# Fv mutations against a DUF3168 domain-containing protein

Target, a DUF3168 domain-containing protein: MLSDYFAVEPKIVDLLTPNEGILVVNTPFSVDDMLQITNIAPALNVIYVGDRGVDSVGQGRANMVTQQWLIVLAVRDASSQLDQTSNIRKEADPLIRELLSKMQGFNPQVAGFRSFERVDAGVQIGSSSGFAYFPFLFEIKFIN

Starting Fv, numbered sequentially along each chain: VH: QVQLQESGPGLVKPSQTLSLTCSFSGFSLSSSYFSVGWIRQPSGKGLEWLAYIISDDQKFYNPSLKSRLTISKDTSKNQVSLKITSVTAADTAVYFCARRLTSPSNYWGQGTLVTVSS VL: DIQMTQSTSSLSASVGDRVTITCRASQRIGNKLAWYQQKPGKAVKLLIYYVSNLKSGVPSRFSGSGSGTDYTLTISSLQQEDFATYFCQQFYGGTITFGQGTKLEIK

Predicted starting complex, target first:
Amino acid sequence: MLSDYFAVEPKIVDLLTPNEGILVVNTPFSVDDMLQITNIAPALNVIYVGDRGVDSVGQGRANMVTQQWLIVLAVRDASSQLDQTSNIRKEADPLIRELLSKMQGFNPQVAGFRSFERVDAGVQIGSSSGFAYFPFLFEIKFIN
Amino acid sequence: QVQLQESGPGLVKPSQTLSLTCSFSGFSLSSSYFSVGWIRQPSGKGLEWLAYIISDDQKFYNPSLKSRLTISKDTSKNQVSLKITSVTAADTAVYFCARRLTSPSNYWGQGTLVTVSS
Amino acid sequence: DIQMTQSTSSLSASVGDRVTITCRASQRIGNKLAWYQQKPGKAVKLLIYYVSNLKSGVPSRFSGSGSGTDYTLTISSLQQEDFATYFCQQFYGGTITFGQGTKLEIK
Repeated sequence: MLSDYFAVEPKIVDLLTPNEGILVVNTPFSVDDMLQITNIAPALNVIYVGDRGVDSVGQGRANMVTQQWLIVLAVRDASSQLDQTSNIRKEADPLIRELLSKMQGFNPQVAGFRSFERVDAGVQIGSSSGFAYFPFLFEIKFIN
Repeated sequence: QVQLQESGPGLVKPSQTLSLTCSFSGFSLSSSYFSVGWIRQPSGKGLEWLAYIISDDQKFYNPSLKSRLTISKDTSKNQVSLKITSVTAADTAVYFCARRLTSPSNYWGQGTLVTVSS
Repeated sequence: DIQMTQSTSSLSASVGDRVTITCRASQRIGNKLAWYQQKPGKAVKLLIYYVSNLKSGVPSRFSGSGSGTDYTLTISSLQQEDFATYFCQQFYGGTITFGQGTKLEIK
């Protein structure tokens, strides 16, 4: 039986924290909250964005629920001038590759939860207030 | 292995400018993301954060001291420096530099004593 | 300006005791709280980051918790080497403030 619906959040934070290139890991309530509070970069933002309905399993005795977690890399956008876009991507690239490597297949070691898998984000953020944002959506399933 | 070493004048007269330098070994300011800052501790008292600088040259200062502080980096010398203007006896403390104060990867130096005295 | 208050400046306990050290923030700071240990003549040592996460190499008898503006550091079974001063630290919004420190003395 699930005892903490958000038990994976601190596990994601722990996984992402020991990264030389990341200065802070935030847990904003929403993308809008993230945009208002970002003031230091490079940063990772761990955002719960909801669950997705899943079918009953075990002849209707259990439900499989899919939680969706958005992980957003923020880097400083010093190139709001056009000639600096390649520098943003160059700075983001190793951070993105490490983030994706850590999150894909991550088992948080929480009873009833499976492993994280990357899915299509469906969210575009771009640049805002001097920061560039790179969103990545992950799902994790659990039996209720 | 990462090491930080503070260097300072030991003794400074009132009204002068205190200059401190943090030197690094085991990483390079020119090739890594970083946050380096300064903290002080007066004898028998608590810790007071002064400033930090990050790799994109953004600077953050303790608001109560901001008008007297200047933090800078010199990537060619692999150093971070702090200046404190118009010192008084209240600025007597052990001064620490530290890497990544907002991260579990932080490293502190051993500290250097600075005494403000006539 | 965010103030961090450790209302107890010193605390006496015996080896084997459970010890709780408290820290209060003047506003909500989310998970942006760390705990440090300082022994006389030694470098400051990070114990706990993001409220409750133990730094690698820190004994499991140390734990952290908190919500809202109130945070605690707990030592579940005090050892002789735990005699030190303990500081909380906030790092919300790009500023850093330390608590005044709590000196833990062994009876």

None of these binders was made or assayed; all structures and binding effects are predictions.

## 1. VH positions 33, 52 and 60

The first design changed VH Y to F at position 33, Y to R at 52 and F to I at 60, and it underperformed the starting Fv in silico. Neither could be placed reliably on the target, so contacts offered no explanation. The starting Fv remained the incumbent.

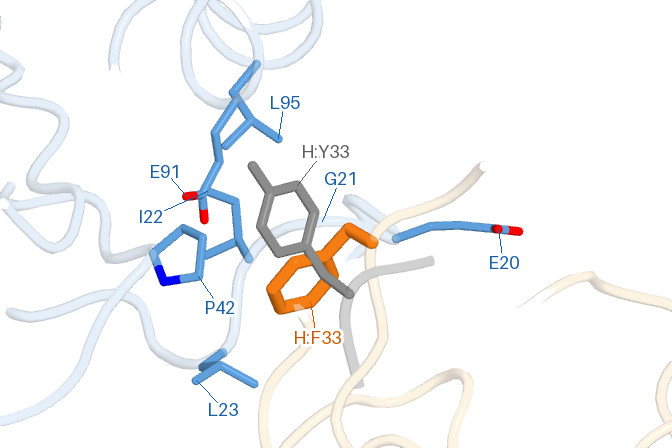
VH Y to F at position 33, with the old side chain gray, the new one orange and target residues, including P42, E91 and L95, blue. Each close-up shows one of several predicted models, with close polar atoms joined by dashes; a bond that most other predictions lack is treated as absent in the text.

## 2. VH positions 35 and 100

VH S to A at position 35 with R to N at 100 was expected to enhance affinity, and both mutations were carried forward. The Fv now had a defined placement, with VH A35 and N100 each grazing target L23. Removing a long, charged arginine near that leucine may have helped, although the mutations were not separated.

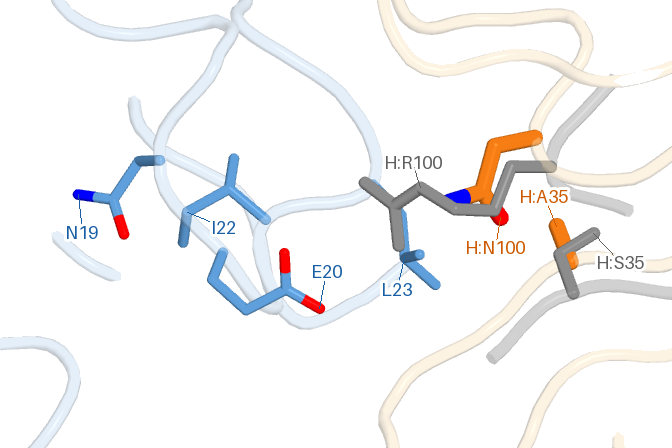
VH S to A at position 35 and R to N at 100, with target N19, E20, I22 and L23.

## 3. VH position 33

On its own, VH Y to F at position 33 left predicted affinity essentially unchanged and was not retained. Both rings lay against target G21, P42 and L95. Phenylalanine also contacted target E91, while VL K32 lost its packing against target N26. The hydroxyl of this CDR-H1 tyrosine seemed dispensable in this background.

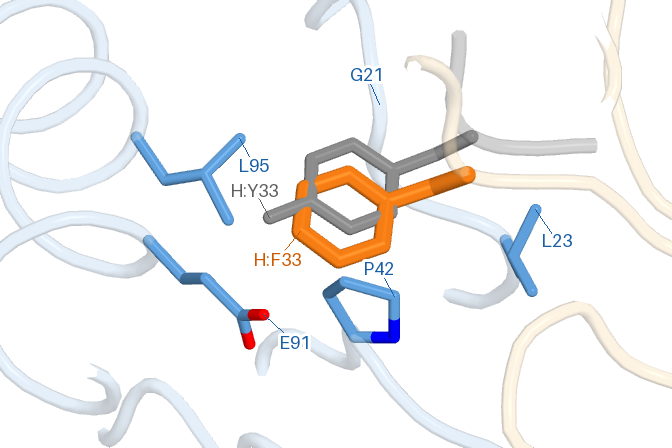
VH Y to F at position 33, with target G21, P42, E91 and L95.

## 4. VH positions 102 and 104, VL position 94

A design combining VH T to V at position 102, VH P to T at 104 and VL G to Y at 94 greatly underperformed the incumbent in silico. In CDR-H3, T102 had hydrogen-bonded to the target L23 backbone and P104 had rested on target T17; VL G94 had brushed target N39 and I40.

The mutant had no dependable binding mode and was dropped. Valine lacks threonine's hydroxyl, and tyrosine needs far more room than glycine, but neither effect was isolated.

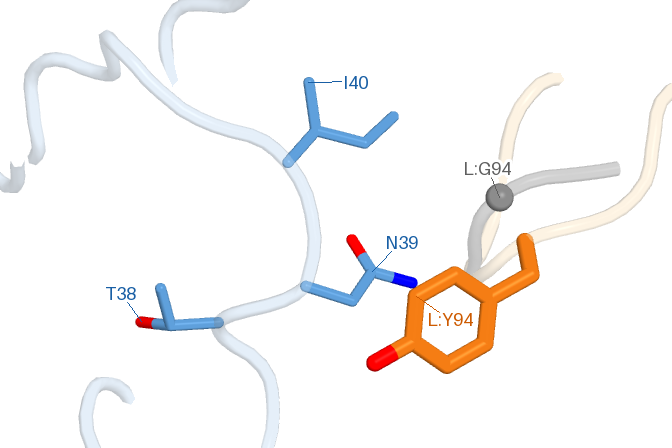
VL G to Y at position 94, overlaid on the incumbent's pose beside target T38, N39 and I40.

## 5. VH position 56

The modelled interface deteriorated sharply with VH D to Y at position 56, so aspartate stayed. This CDR-H2 residue had lightly contacted target A41 and R76, and with tyrosine the Fv's placement became uncertain. A small acid probably suited the positively charged arginine better than a bulky neutral ring.

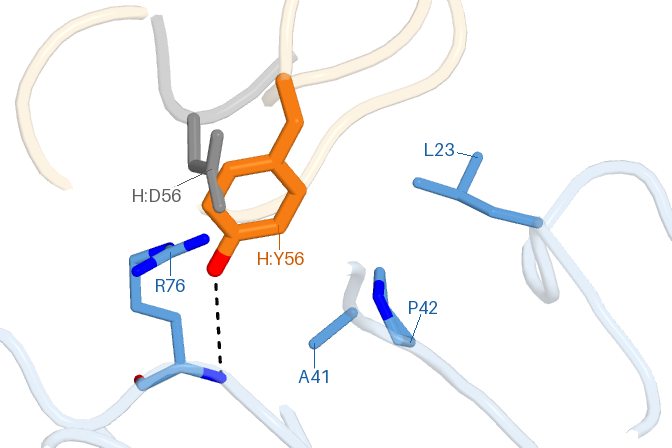
VH D to Y at position 56, with target A41, P42 and R76.

## 6. VH position 33

With VH Y to L at position 33, the Fv was predicted to bind much more weakly, and the incumbent stood. Tyrosine had covered target G21, P42 and L95, whereas leucine gave no trustworthy complex. Since phenylalanine had been tolerated, this patch appeared to need a flat aromatic face, which a branched aliphatic chain could not supply.

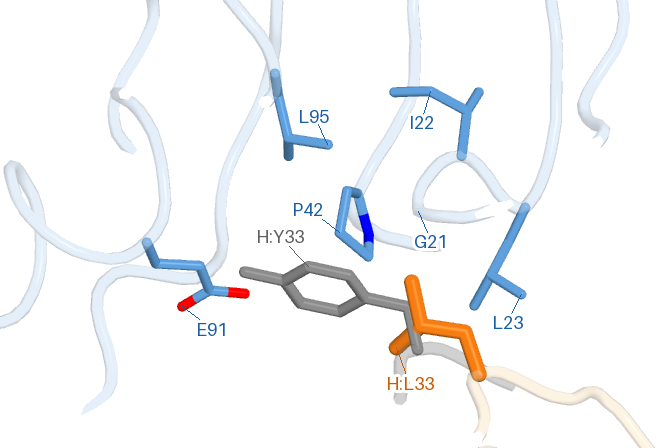
VH Y to L at position 33, with target G21, P42 and L95.

## 7. VH positions 54 and 104, VL position 50

VH I to M at position 54, VH P to Y at 104 and VL Y to I at 50 were together expected to reduce affinity greatly and were discarded. VH I54 had contacted target L23, and VH P104 target T17. VL Y50, in CDR-L2, had packed against target V13, T17 and V25 and hydrogen-bonded to the V25 backbone. Isoleucine's side chain could not make that bond, but with three mutations and no reliable placement, the cause remained open.

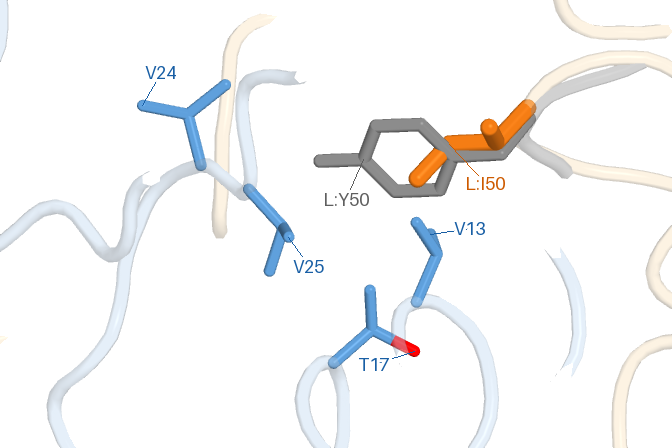
VL Y to I at position 50, overlaid on the incumbent's pose beside target V13, T17 and V25.

## 8. VL positions 50 and 53

Changing VL Y to M at position 50 and N to E at 53 made the modelled interface deteriorate severely; neither was kept. VL Y50 had bonded to the target V25 backbone, and VL N53 to the target P10 backbone while contacting target D14. The mutant's orientation was unresolved. Loss of the tyrosine, repulsion between glutamate and target D14, or both could have been responsible.

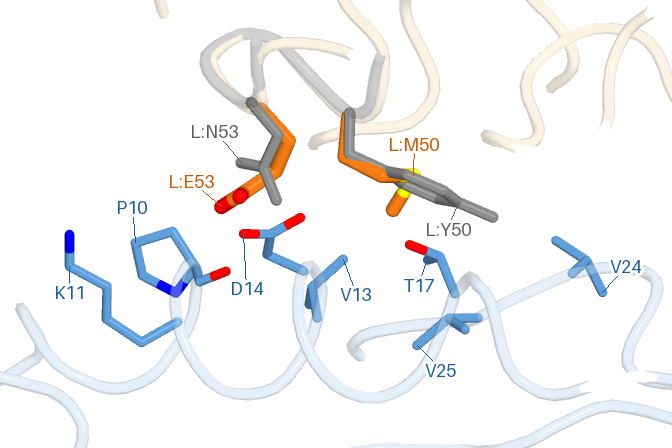
VL Y to M at position 50 and N to E at 53, overlaid on the incumbent's pose beside target P10, V13, D14 and V25.

## 9. VH position 56, VL positions 30 and 53

This design carried VH D to N at position 56, VL G to K at 30 and VL N to R at 53, and was predicted to bind far more weakly. It removed the negative charge near target R76, added lysine where glycine had made no lasting contact, and put a long arginine where asparagine had fitted against target P10 and D14. No credible complex emerged to distinguish these effects, and the incumbent remained.

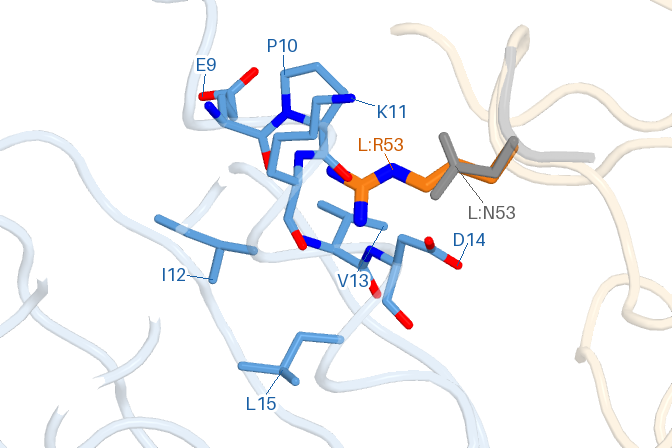
VL N to R at position 53, overlaid on the incumbent's pose beside target P10, K11 and D14.

## 10. VL position 32

VL K to L at position 32 outperformed the incumbent in silico and was adopted. The CDR-L1 lysine had packed against target V24 and N26 and hydrogen-bonded to N26; leucine only skimmed target V24, V25 and N26.

Elsewhere, VH I54 shifted from target L23 to I40, which VL F91 also reached. VL N53 replaced VL Y49 in bonding to target D14, and VH T102 lost its bond to target L23. Leucine's own contacts did not explain the gain, which may have come from this repacking or from removing a charge beside an uncharged strand.

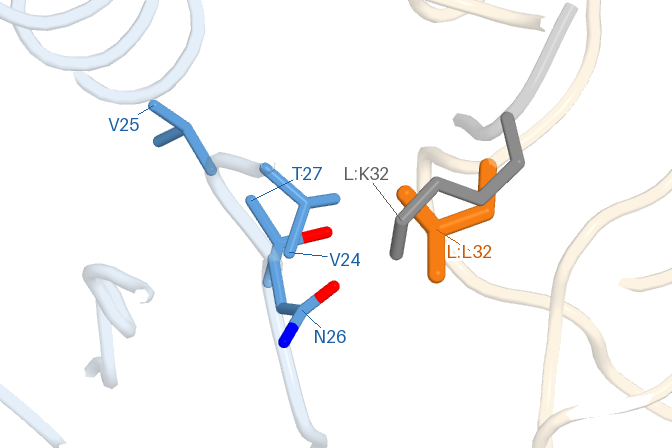
VL K to L at position 32, with target V24, V25, N26 and T27.

## 11. VH position 58, VL positions 30 and 91

VH Q to W at position 58, VL G to N at 30 and VL F to V at 91 were expected to reduce affinity substantially and went no further. VH Q58 had leaned on target R76 and VL F91 on target I40, while VL G30 had no consistent partner. The mutant could not be positioned reliably. Crowding by tryptophan and the shorter reach of valine were both plausible causes.

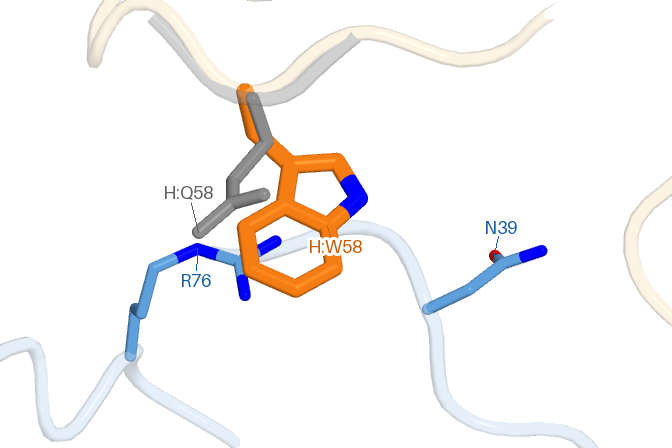
VH Q to W at position 58, overlaid on the incumbent's pose beside target N39 and R76.

## 12. VL position 92

The design with VL Y to L at position 92 was predicted to bind more weakly, so CDR-L3 kept its tyrosine. Both side chains packed against target I37, leaving the difference unexplained by contacts. The ring may have offered a broader surface.

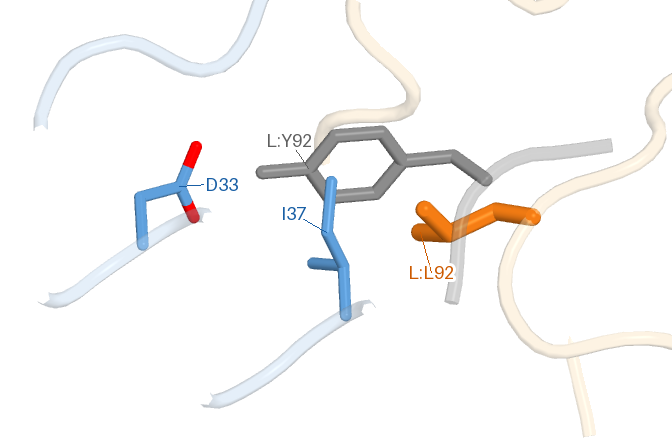
VL Y to L at position 92, with target D33 and I37.

## 13. VH position 106, VL positions 32 and 95

With VH N to S at position 106, VL L to N at 32 and VL T to L at 95, the modelled interface improved greatly, giving a new incumbent. Where leucine had made only glancing contact, VL N32 hydrogen-bonded to the backbone of target V25 and T27, and both bonded to and packed against target N26. VL L95 reached target N39, whereas threonine had lacked a stable contact. Neither residue at VH 106 steadily engaged the target.

VH T102 regained its bond to the target L23 backbone and contacted target V24. VL N31 exchanged bonds to target V25 and T27 for one to E9, and VL F91 left target I40. A short, neutral amide matching the strand's polar groups was a plausible source of the gain, but no design isolated it.

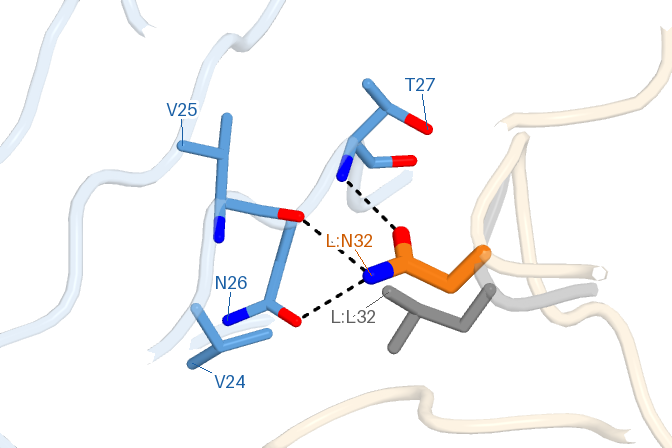
VL L to N at position 32, with target V24, V25, N26 and T27.

## 14. VL positions 28, 50 and 92

A design with VL R to K at position 28, Y to F at 50 and Y to L at 92 underperformed heavily in silico and was set aside. VL R28 had contacted target F29 and formed a salt bridge with target D33, VL Y50 had bonded to the target V25 backbone, and VL Y92 had covered target P28 and I37. No clear binding mode remained. Leucine at 92 had already been unfavorable alone, and losing the hydroxyl at 50 or the guanidinium at 28 may have added to the cost.

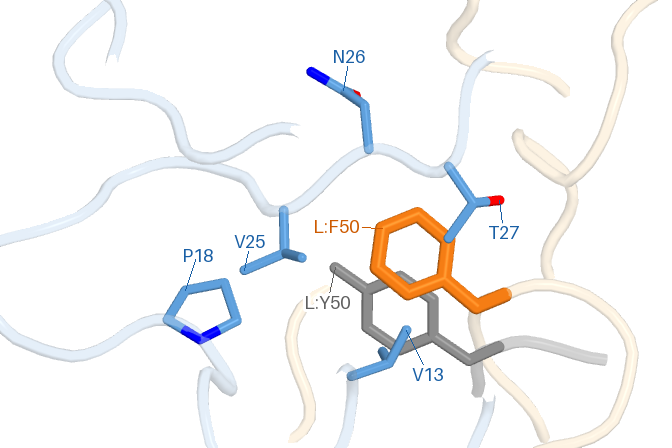
VL Y to F at position 50, overlaid on the incumbent's pose beside target V13, V25 and N26.

## 15. VH position 104, VL position 94

VH P to L at position 104 with VL G to A at 94 was expected to reduce affinity sharply, and the incumbent held. Leucine kept proline's contact with target T17 and added P18. Alanine packed against target N39, where glycine had lightly touched target V24, N26 and I40.

However, VL N32 lost its bond to the target V25 backbone and its packing against target N26, and VL N31 bonded to target T27 through its side chain instead of its backbone. Added bulk at either site may have displaced CDR-L1 from the strand.

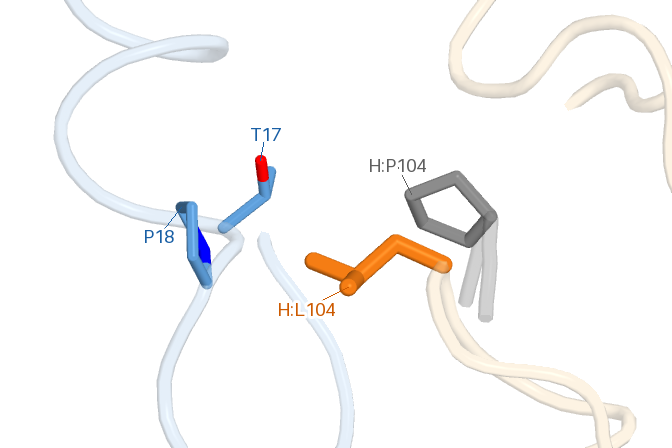
VH P to L at position 104, with target T17 and P18.

## The best design and what the predictions favored

Design 13 was the best overall and was predicted to bind far more tightly than the starting Fv. It carried VH A35, N100 and S106, together with VL N32 and L95.

Its sequence: VH: QVQLQESGPGLVKPSQTLSLTCSFSGFSLSSSYFAVGWIRQPSGKGLEWLAYIISDDQKFYNPSLKSRLTISKDTSKNQVSLKITSVTAADTAVYFCARNLTSPSSYWGQGTLVTVSS VL: DIQMTQSTSSLSASVGDRVTITCRASQRIGNNLAWYQQKPGKAVKLLIYYVSNLKSGVPSRFSGSGSGTDYTLTISSLQQEDFATYFCQQFYGGLITFGQGTKLEIK

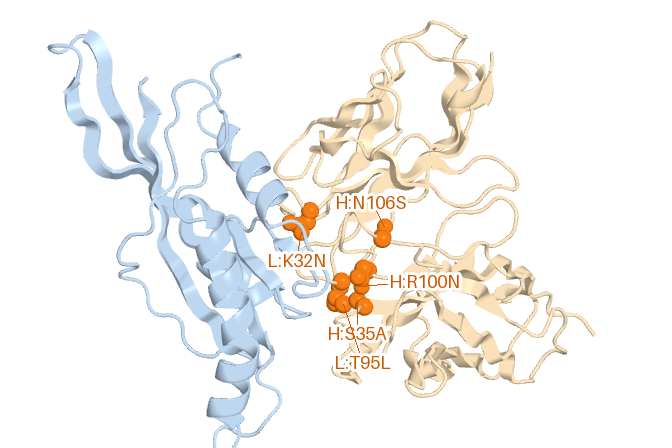
The final complex, with the target pale blue, the Fv pale orange and side chains that differ from the start as orange spheres.

The predictions favored neutral hydrogen-bonding groups along target L23 to T27: threonine at VH 102, asparagine at VL 31 and 32, and tyrosine at VL 50. Around these, they favored an aromatic ring at VH 33 against target P42 and tyrosine at VL 92 against target P28 and I37. Hydrophobic VH I54, VH F60 and VL L95 covered target N39 and I40, to which the VL G93 backbone also bonded. Complementary charges paired VH D56 with target R76 and VL R28 with target D33.

Single mutations argued against leucine at VH 33 or VL 92, tyrosine at VH 56 and lysine at VL 32. The predictions also disfavored replacing VL Y50, VL N53, VL G94 or VH P104, although that evidence came only from combined mutations.